# An antibody Fv against MazF, mutant by mutant

The target was the mRNA interferase MazF from Streptosporangiaceae.

Target sequence: MIQLRTGGVYLYSPKGIDRERLMLVISAPGVVDSRRRFVTGLSVLSASDGDTLTVPITVDGARRYVNTTQPQRLIRDWFLDHHGSLSPRELEAVRAYRRLAEDL

Starting Fv, with heavy (HC) and light (LC) chains each numbered sequentially: VH: QVQLVQSGAEVKKPGASVKVSCKASGYTFTRASVHWVRQAPGQGLEWMGRIIVSIGNTKYAPRLQDRVTMTRDTSTSTVYMELSSLRSEDTAVYYCARHDFATDSLYWGQGTTVTVSS VL: DVVMTQSPLSLPVTLGQPASISCKSSQSLLDSDGDTILHWFQQRPGQSPRRLIYKASNRDSGVPDRFSGSGSGTDFTLKISRVEAEDVGVYYCMQTDEDPLTFGQGTRLEIK

Predicted starting complex, target first:
Amino acid sequence: MIQLRTGGVYLYSPKGIDRERLMLVISAPGVVDSRRRFVTGLSVLSASDGDTLTVPITVDGARRYVNTTQPQRLIRDWFLDHHGSLSPRELEAVRAYRRLAEDL
Amino acid sequence: QVQLVQSGAEVKKPGASVKVSCKASGYTFTRASVHWVRQAPGQGLEWMGRIIVSIGNTKYAPRLQDRVTMTRDTSTSTVYMELSSLRSEDTAVYYCARHDFATDSLYWGQGTTVTVSS
Amino acid sequence: DVVMTQSPLSLPVTLGQPASISCKSSQSLLDSDGDTILHWFQQRPGQSPRRLIYKASNRDSGVPDRFSGSGSGTDFTLKISRVEAEDVGVYYCMQTDEDPLTFGQGTRLEIK
Repeated sequence: MIQLRTGGVYLYSPKGIDRERLMLVISAPGVVDSRRRFVTGLSVLSASDGDTLTVPITVDGARRYVNTTQPQRLIRDWFLDHHGSLSPRELEAVRAYRRLAEDL
Repeated sequence: QVQLVQSGAEVKKPGASVKVSCKASGYTFTRASVHWVRQAPGQGLEWMGRIIVSIGNTKYAPRLQDRVTMTRDTSTSTVYMELSSLRSEDTAVYYCARHDFATDSLYWGQGTTVTVSS
Repeated sequence: DVVMTQSPLSLPVTLGQPASISCKSSQSLLDSDGDTILHWFQQRPGQSPRRLIYKASNRDSGVPDRFSGSGSGTDFTLKISRVEAEDVGVYYCMQTDEDPLTFGQGTRLEIK
């Protein structure tokens, strides 16, 4: 069982679908550290399509883009591997875009 | 430069097994998945399965899952595909293809010809 | 299994003219991010496959801009605006939305 942390980027693969993709965990630490089966994540994309509020980040020296507009309910047991964590500045940018999208 | 070099051609009899290697150079070996795709003579491409290199997790095409095994050796930067109980319809060129999760790049090996004949 | 159906299976084209290859999936390939998980590959004679287009419309690195992809849902098209001699080969669509990953039958492009 991989240990999850807020702001971590992970390889994620839903059961029954063999589609590995990168996901950013954005759940608060209390949720991440709990016994809950689900966490909230955002897709980490290889390109920005211009129509989506995205935050550029670096994953292992490569430019990627966090899709801030569609939070997803992710199953804790389907996380496979850790691919790094957002810097504090990157995470705050994600949080700012999330707050803006929800008028918070 | 990323390079994937596969092992050489094989000639096998029905009922035998074959193990094809795919050795990587020029990149971080463990941050990828490696897929195996085969192509029978004059035919299209068939996905066989993949291995997530860092953790050894595998997924196989249902039609082959009873006969295929994929492994990796991180000390030699090599992935292996083994196909058992060979049949004449397994005659094909076998390709490895590496998908880098960080860069989203995809690179192919040169292919390995496996011939199964009585 | 998701069935990928290409047409035509054989495509003779005059140099400098456009070419168009169709691919149809047995189910929608749209994922939860709004991406269409459909890719195009080229296999030149005697060579390994090469990815041309990923996620329906994005050209891979080093792919000439005469190649373009379009479509969504279940209907997809690869276009070559002006066919060159080096474009001879077999073209495959592939979906990565659902296990097992599946390819179309291939379209053989030849210069007539």

Every structure and binding outcome here was predicted by computer, and none came from an assay.

## CDR-L3 and target Arg19

The first mutant, LC T96D with LC D97L, was flagged as a probably tighter binder than the starting design. LC Asp97 had formed a salt bridge with target Arg19, whereas the new Asp96 and Leu97 only grazed it. Nearby, LC Asp99 no longer sat close to target Asp18, and HC Lys59 gained a salt bridge to target Glu20, although HC Arg50 lost its bridge to Asp18. Less repulsion between acids may have helped, but neither replacement could be credited alone. This mutant became the current lead.

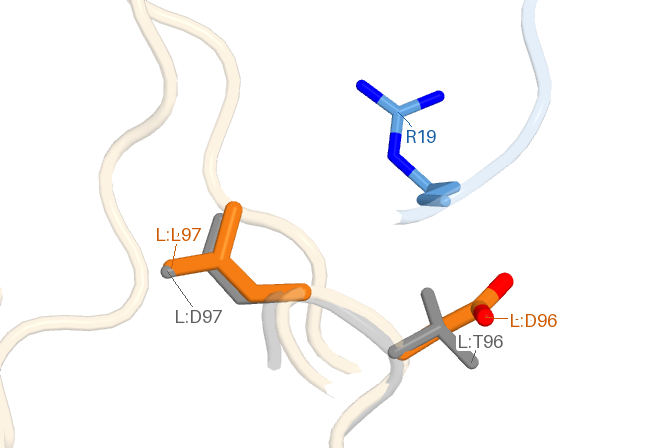
LC T96D and LC D97L beside target Arg19, with old side chains in gray, new ones in orange and the target in blue. Each close-up shows one of several predicted models, with close polar atoms joined by dashes; only those that persist from model to model count as bonds in the text.

## CDR-L1 at target Arg21, Ser43 and Gln72

HC R31H with LC D33H was annotated as probably a far worse binder than the current lead. In the lead, HC Arg31 rested against target Asp60, while LC Asp33 made a salt bridge to target Arg21 and hydrogen bonds to target Ser43 and Gln72. A mostly neutral histidine would struggle to replace that carboxylate, but the mutant could not be placed reliably on MazF, so its contacts were unknown.

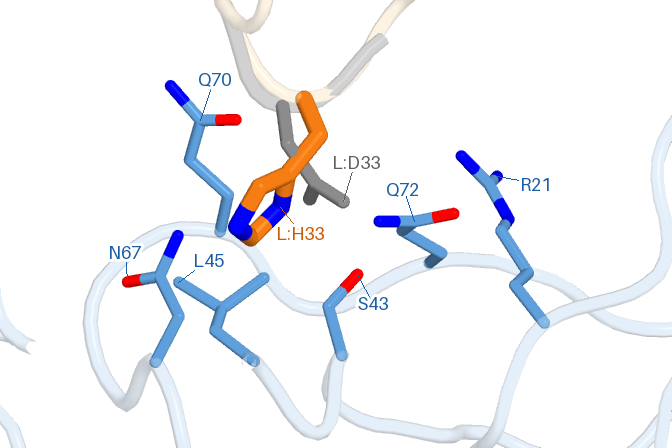
LC D33H overlaid on the earlier design's pose, near target Arg21, Ser43 and Gln72.

Scoring LC D33N with LC D96Q suggested much poorer binding. Asparagine kept the shape of LC Asp33 but lacked the charge that paired with target Arg21, and glutamine removed another acid near target Arg19. Lost attraction to the two arginines was a plausible cause, though no dependable model of the complex emerged.

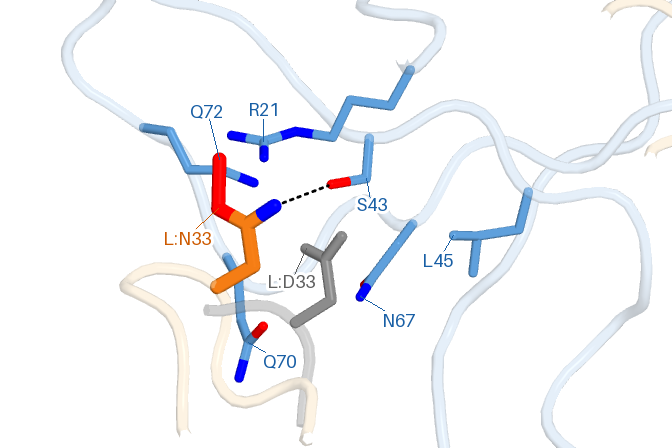
LC D33N among target residues including Arg21, Ser43 and Gln72.

When HC R31Y and LC D33Y were introduced into the current lead, predicted binding declined. Bulky, neutral rings replaced the arginine beside target Asp60 and the acid paired with target Arg21, and the binding geometry became uncertain. Every mutant lacking LC Asp33 had fallen behind, which pointed to a need for that acid, although each also carried a second replacement.

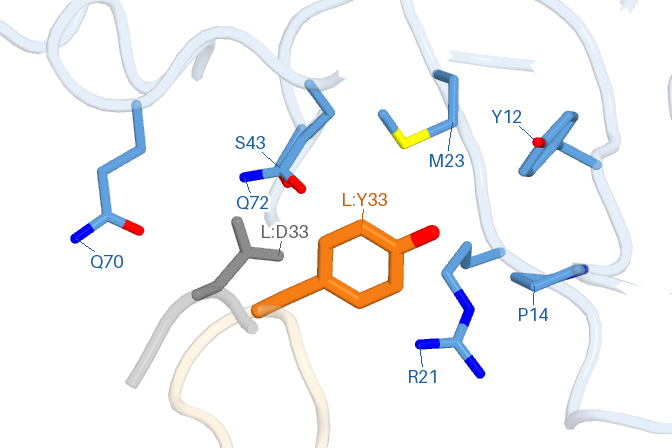
LC D33Y with target Tyr12, Arg21, Ser43 and Gln72 among its neighbours.

## CDR-H2 and the light-chain loops

The pair HC I55L and LC I37M was flagged as probably binding far more loosely than the current lead. HC Ile55 had nestled against target Leu80 and Asp81, and LC Ile37 against target Arg19. Both replacements stayed hydrophobic but gave up isoleucine's branch next to the backbone, so shape may have mattered. Without a trustworthy pose, that remained a guess.

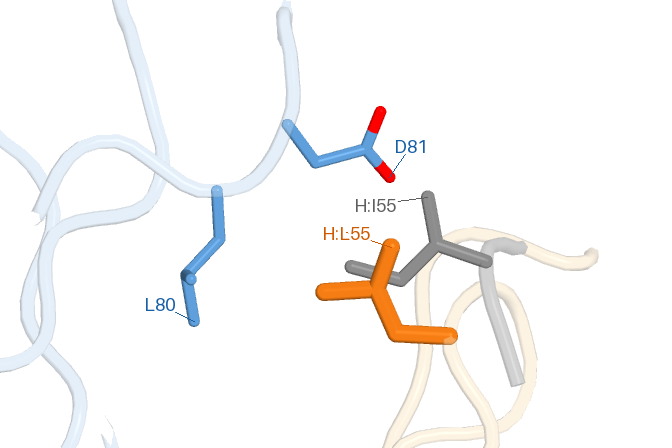
HC I55L next to target Leu80 and Asp81.

The single replacement LC E98K came out as probably a better binder. The glutamate had made no consistent contact with MazF, and the lysine only brushed target Ile17, so direct contacts did not explain the gain. Reversing a negative charge near the loop bearing target Asp18 and Glu20 may have eased longer-range repulsion. LC Lys98 was carried forward in the current lead.

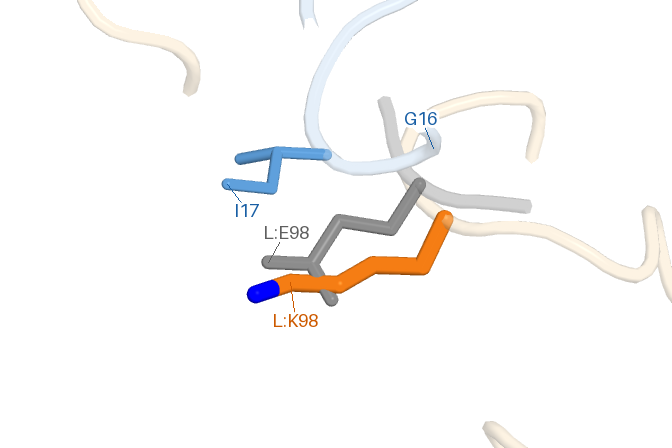
LC E98K beside target Gly16 and Ile17.

## The heavy chain at target Leu80, Arg64 and Glu20

Modelling HC I55F with HC A102E suggested much poorer binding. HC Ile55 had lain against target Leu80 and Asp81, and the backbone of HC Ala102 had hydrogen-bonded to target Arg64. Larger side chains could have crowded either site, but the mutant had no convincing pose in which to check.

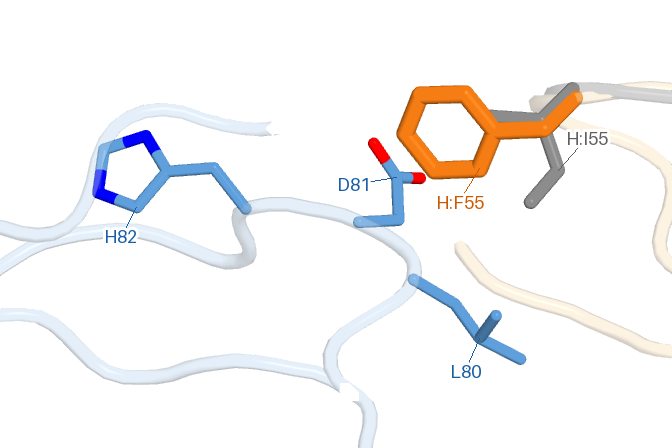
HC I55F overlaid on the earlier design's pose, with target Leu80, Asp81 and His82.

When HC I55L and HC T103V went into the current lead, predicted binding fell sharply. The leucine still lay against target Leu80 and Asp81. The valine skimmed target Ala62, as threonine had, and also Arg64, while HC Lys59 lost its salt bridge to target Glu20. These small shifts hardly accounted for so large a drop. Both mutants containing HC I55L had fared badly, which cast suspicion on leucine without isolating it.

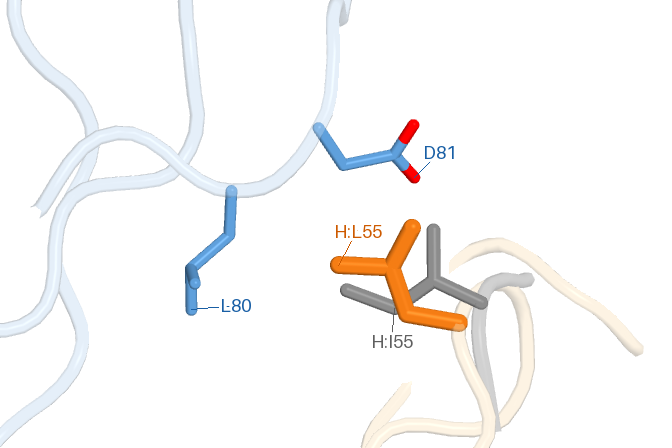
HC I55L shown with target Leu80 and Asp81.

HC R50W with HC K59Y was flagged as a probably far looser binder. Both original residues had formed salt bridges with target Glu20, and the lysine had also hydrogen-bonded to target Ser13. The mutant's position on MazF was unresolved, but two neutral aromatics would presumably have left Glu20 without its charged partners.

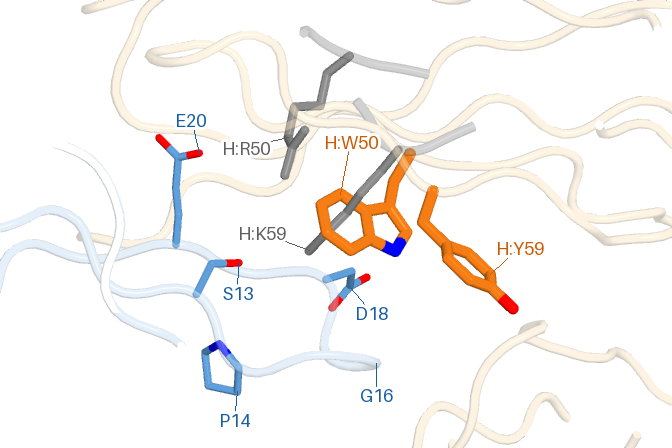
HC R50W and HC K59Y near target Ser13, Asp18 and Glu20.

## CDR-H3 and its neighbouring loops

HC D104H with LC S32R was marked as probably a worse binder. The histidine kept the aspartate's contact with target Ser46 and added packing and a hydrogen bond with target Arg64. However, LC Ser32 had hydrogen-bonded to target Arg21, and its replacement put a positive charge beside that arginine. LC Asp33 lost its salt bridge to Arg21 too, so disruption there may have outweighed the new heavy-chain contacts.

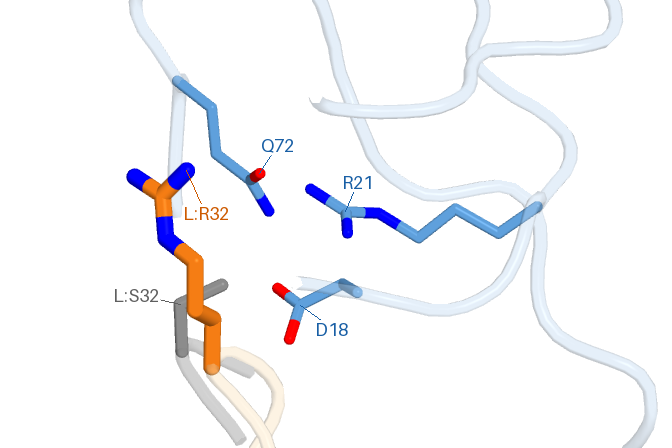
LC S32R with target Asp18, Arg21 and Gln72.

Scoring HC R31E with HC I55Y pointed to far poorer binding. In the current lead, HC Arg31 formed a salt bridge with target Asp60 and a hydrogen bond to the backbone of target His82. Glutamate might have repelled Asp60, and tyrosine might have been too large for the isoleucine's place beside target Leu80. No reliable complex was available to tell these ideas apart.

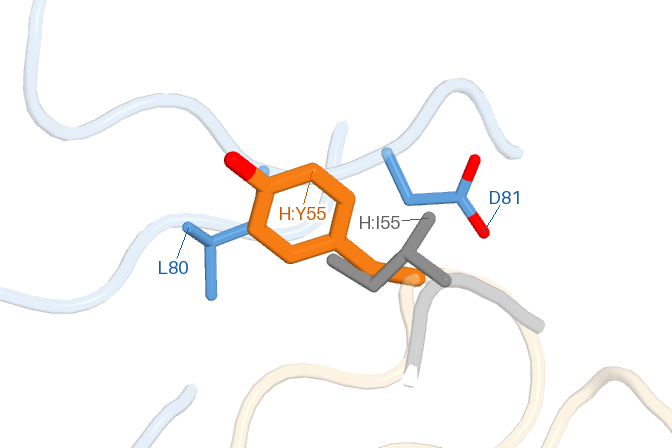
HC I55Y overlaid on the earlier design's pose, beside target Leu80 and Asp81.

With HC S54T and HC F101I introduced, computed binding declined. Threonine preserved the serine's hydrogen bond to target Asp81. Isoleucine kept the phenylalanine's contact with target His83 and its backbone bond to target Arg64, but leaned on target Leu22 instead of Leu11. The broad ring may have covered this surface better, and a new contact between HC Asn57 and target Leu80 apparently did not compensate.

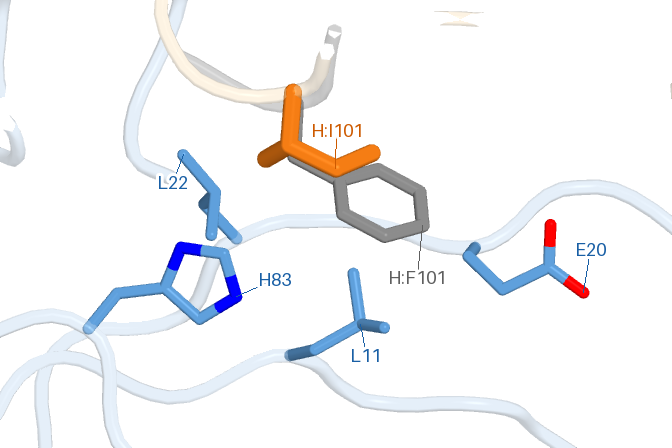
HC F101I among target Leu11, Glu20, Leu22 and His83.

## Around target Asp18 to Arg21

LC D31Q with LC D99Y was flagged as probably binding far more tightly than the current lead. LC Asp31 had formed a salt bridge with target Arg19, whereas the glutamine lay along target Arg21. LC Asp99 had lacked a stable partner, but the tyrosine packed against target Asp18 and Arg19 and hydrogen-bonded to target Glu20.

HC His99 also gained a hydrogen bond to target Arg19, and HC Phe101 reached target Glu20, although HC Arg31 and Lys59 lost their salt bridges. Trading an idle acid for a ring that both packed and hydrogen-bonded was an appealing explanation, but the replacements were never tested separately. Both joined the current lead.

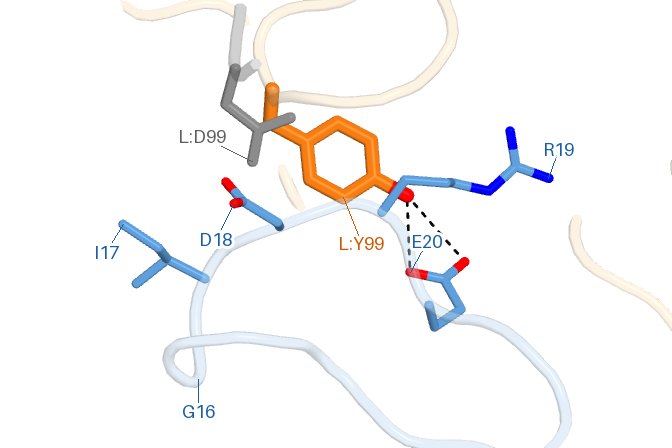
LC D99Y alongside the target loop from Gly16 to Glu20.

HC I52Y with LC Q31G was annotated as probably a much worse binder. The tyrosine retained the isoleucine's contacts with target Leu11 and Glu20, and even added a hydrogen bond to the latter. Glycine, however, gave up the glutamine's contact with target Arg21. HC Lys59 also let go of target Ile17, and HC His99 of target Arg19. A bulkier side chain or a floppier loop may have shifted the fit, at a cost that renewed contacts from HC Arg31 did not cover.

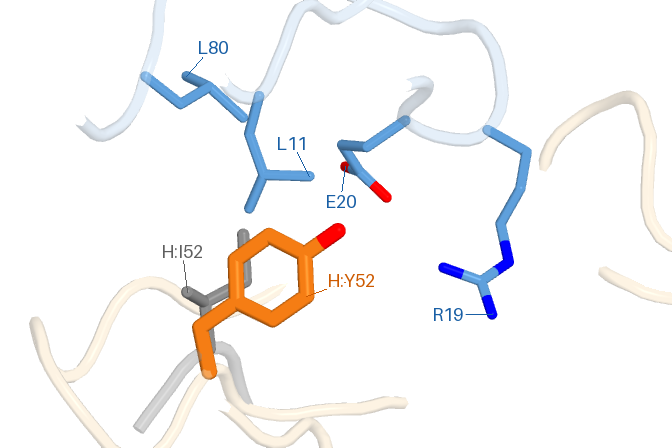
HC I52Y with target Leu11, Arg19, Glu20 and Leu80.

Modelling HC D104K with LC S32H suggested poorer binding. The lysine still touched target Ser46 but lost the aspartate's hydrogen bond to it. The histidine packed against target Gln72 and kept the serine's hydrogen bond there, while losing the one to target Arg21. Short polar side chains seemed to suit these sites better, consistent with the earlier mutant at the same two positions.

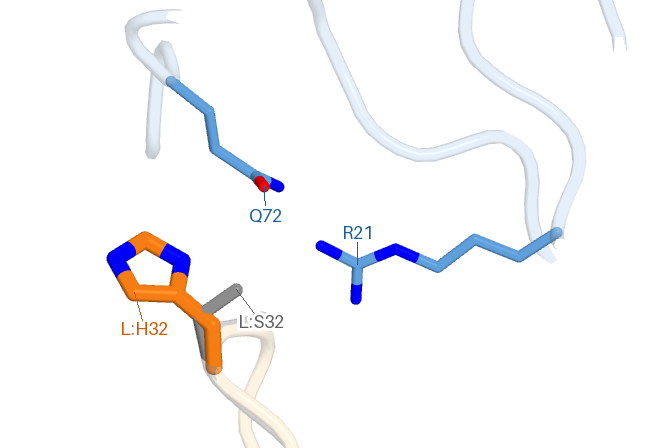
LC S32H beside target Arg21 and Gln72.

## The interface as a whole

The best design overall was the lead carrying LC D31Q, T96D, D97L, E98K and D99Y, with an unchanged heavy chain. It was predicted to bind far better than the start, and its interface was modelled with confidence.

Final sequence: VH: QVQLVQSGAEVKKPGASVKVSCKASGYTFTRASVHWVRQAPGQGLEWMGRIIVSIGNTKYAPRLQDRVTMTRDTSTSTVYMELSSLRSEDTAVYYCARHDFATDSLYWGQGTTVTVSS VL: DVVMTQSPLSLPVTLGQPASISCKSSQSLLQSDGDTILHWFQQRPGQSPRRLIYKASNRDSGVPDRFSGSGSGTDFTLKISRVEAEDVGVYYCMQDLKYPLTFGQGTRLEIK

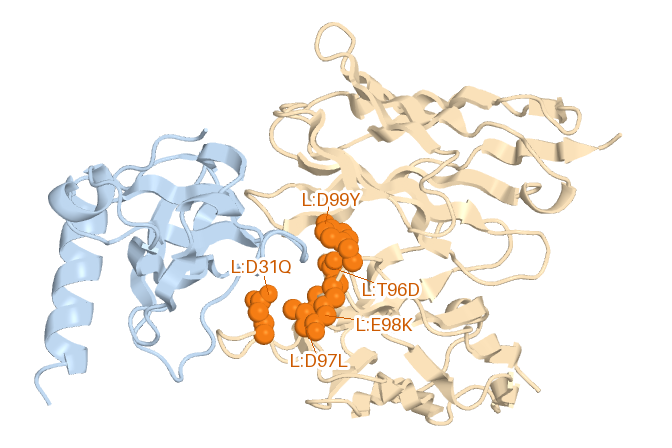
The final complex, with MazF in pale blue, the Fv in pale orange and side chains that differ from the start as orange spheres.

On the light chain, the predictions favored acids with a positive partner: in the final model, LC Asp33 paired with target Arg21 and LC Asp96 with target Arg19. Neutral polar residues, LC Gln31 and Ser32, completed the site around Arg21. Along the neighbouring target loop, the preferred combination included an aromatic with a hydroxyl at LC Tyr99, a backbone hydrogen bond from LC Leu97, and lysine rather than glutamate at LC position 98, despite nearby target Lys15.

On the heavy chain, they favored hydrophobic side chains of the existing shapes, with HC Ile52 and Phe101 over target Leu11 and HC Ile55 on target Leu80. Around these sat HC Arg31 facing target Asp60, HC Arg50 paired with target Glu20, a small HC Ala102 by target Arg64, and short polar HC Ser54 and Asp104 bonding to target Asp81 and Ser46, respectively.

Most of the evidence came from paired replacements, so single-position lessons stayed tentative. With that caveat, the predictions argued against removing the acid at LC Asp33, placing a positive charge beside target Arg21, reshaping HC Ile55, or trading HC Arg50 and Lys59 for aromatics.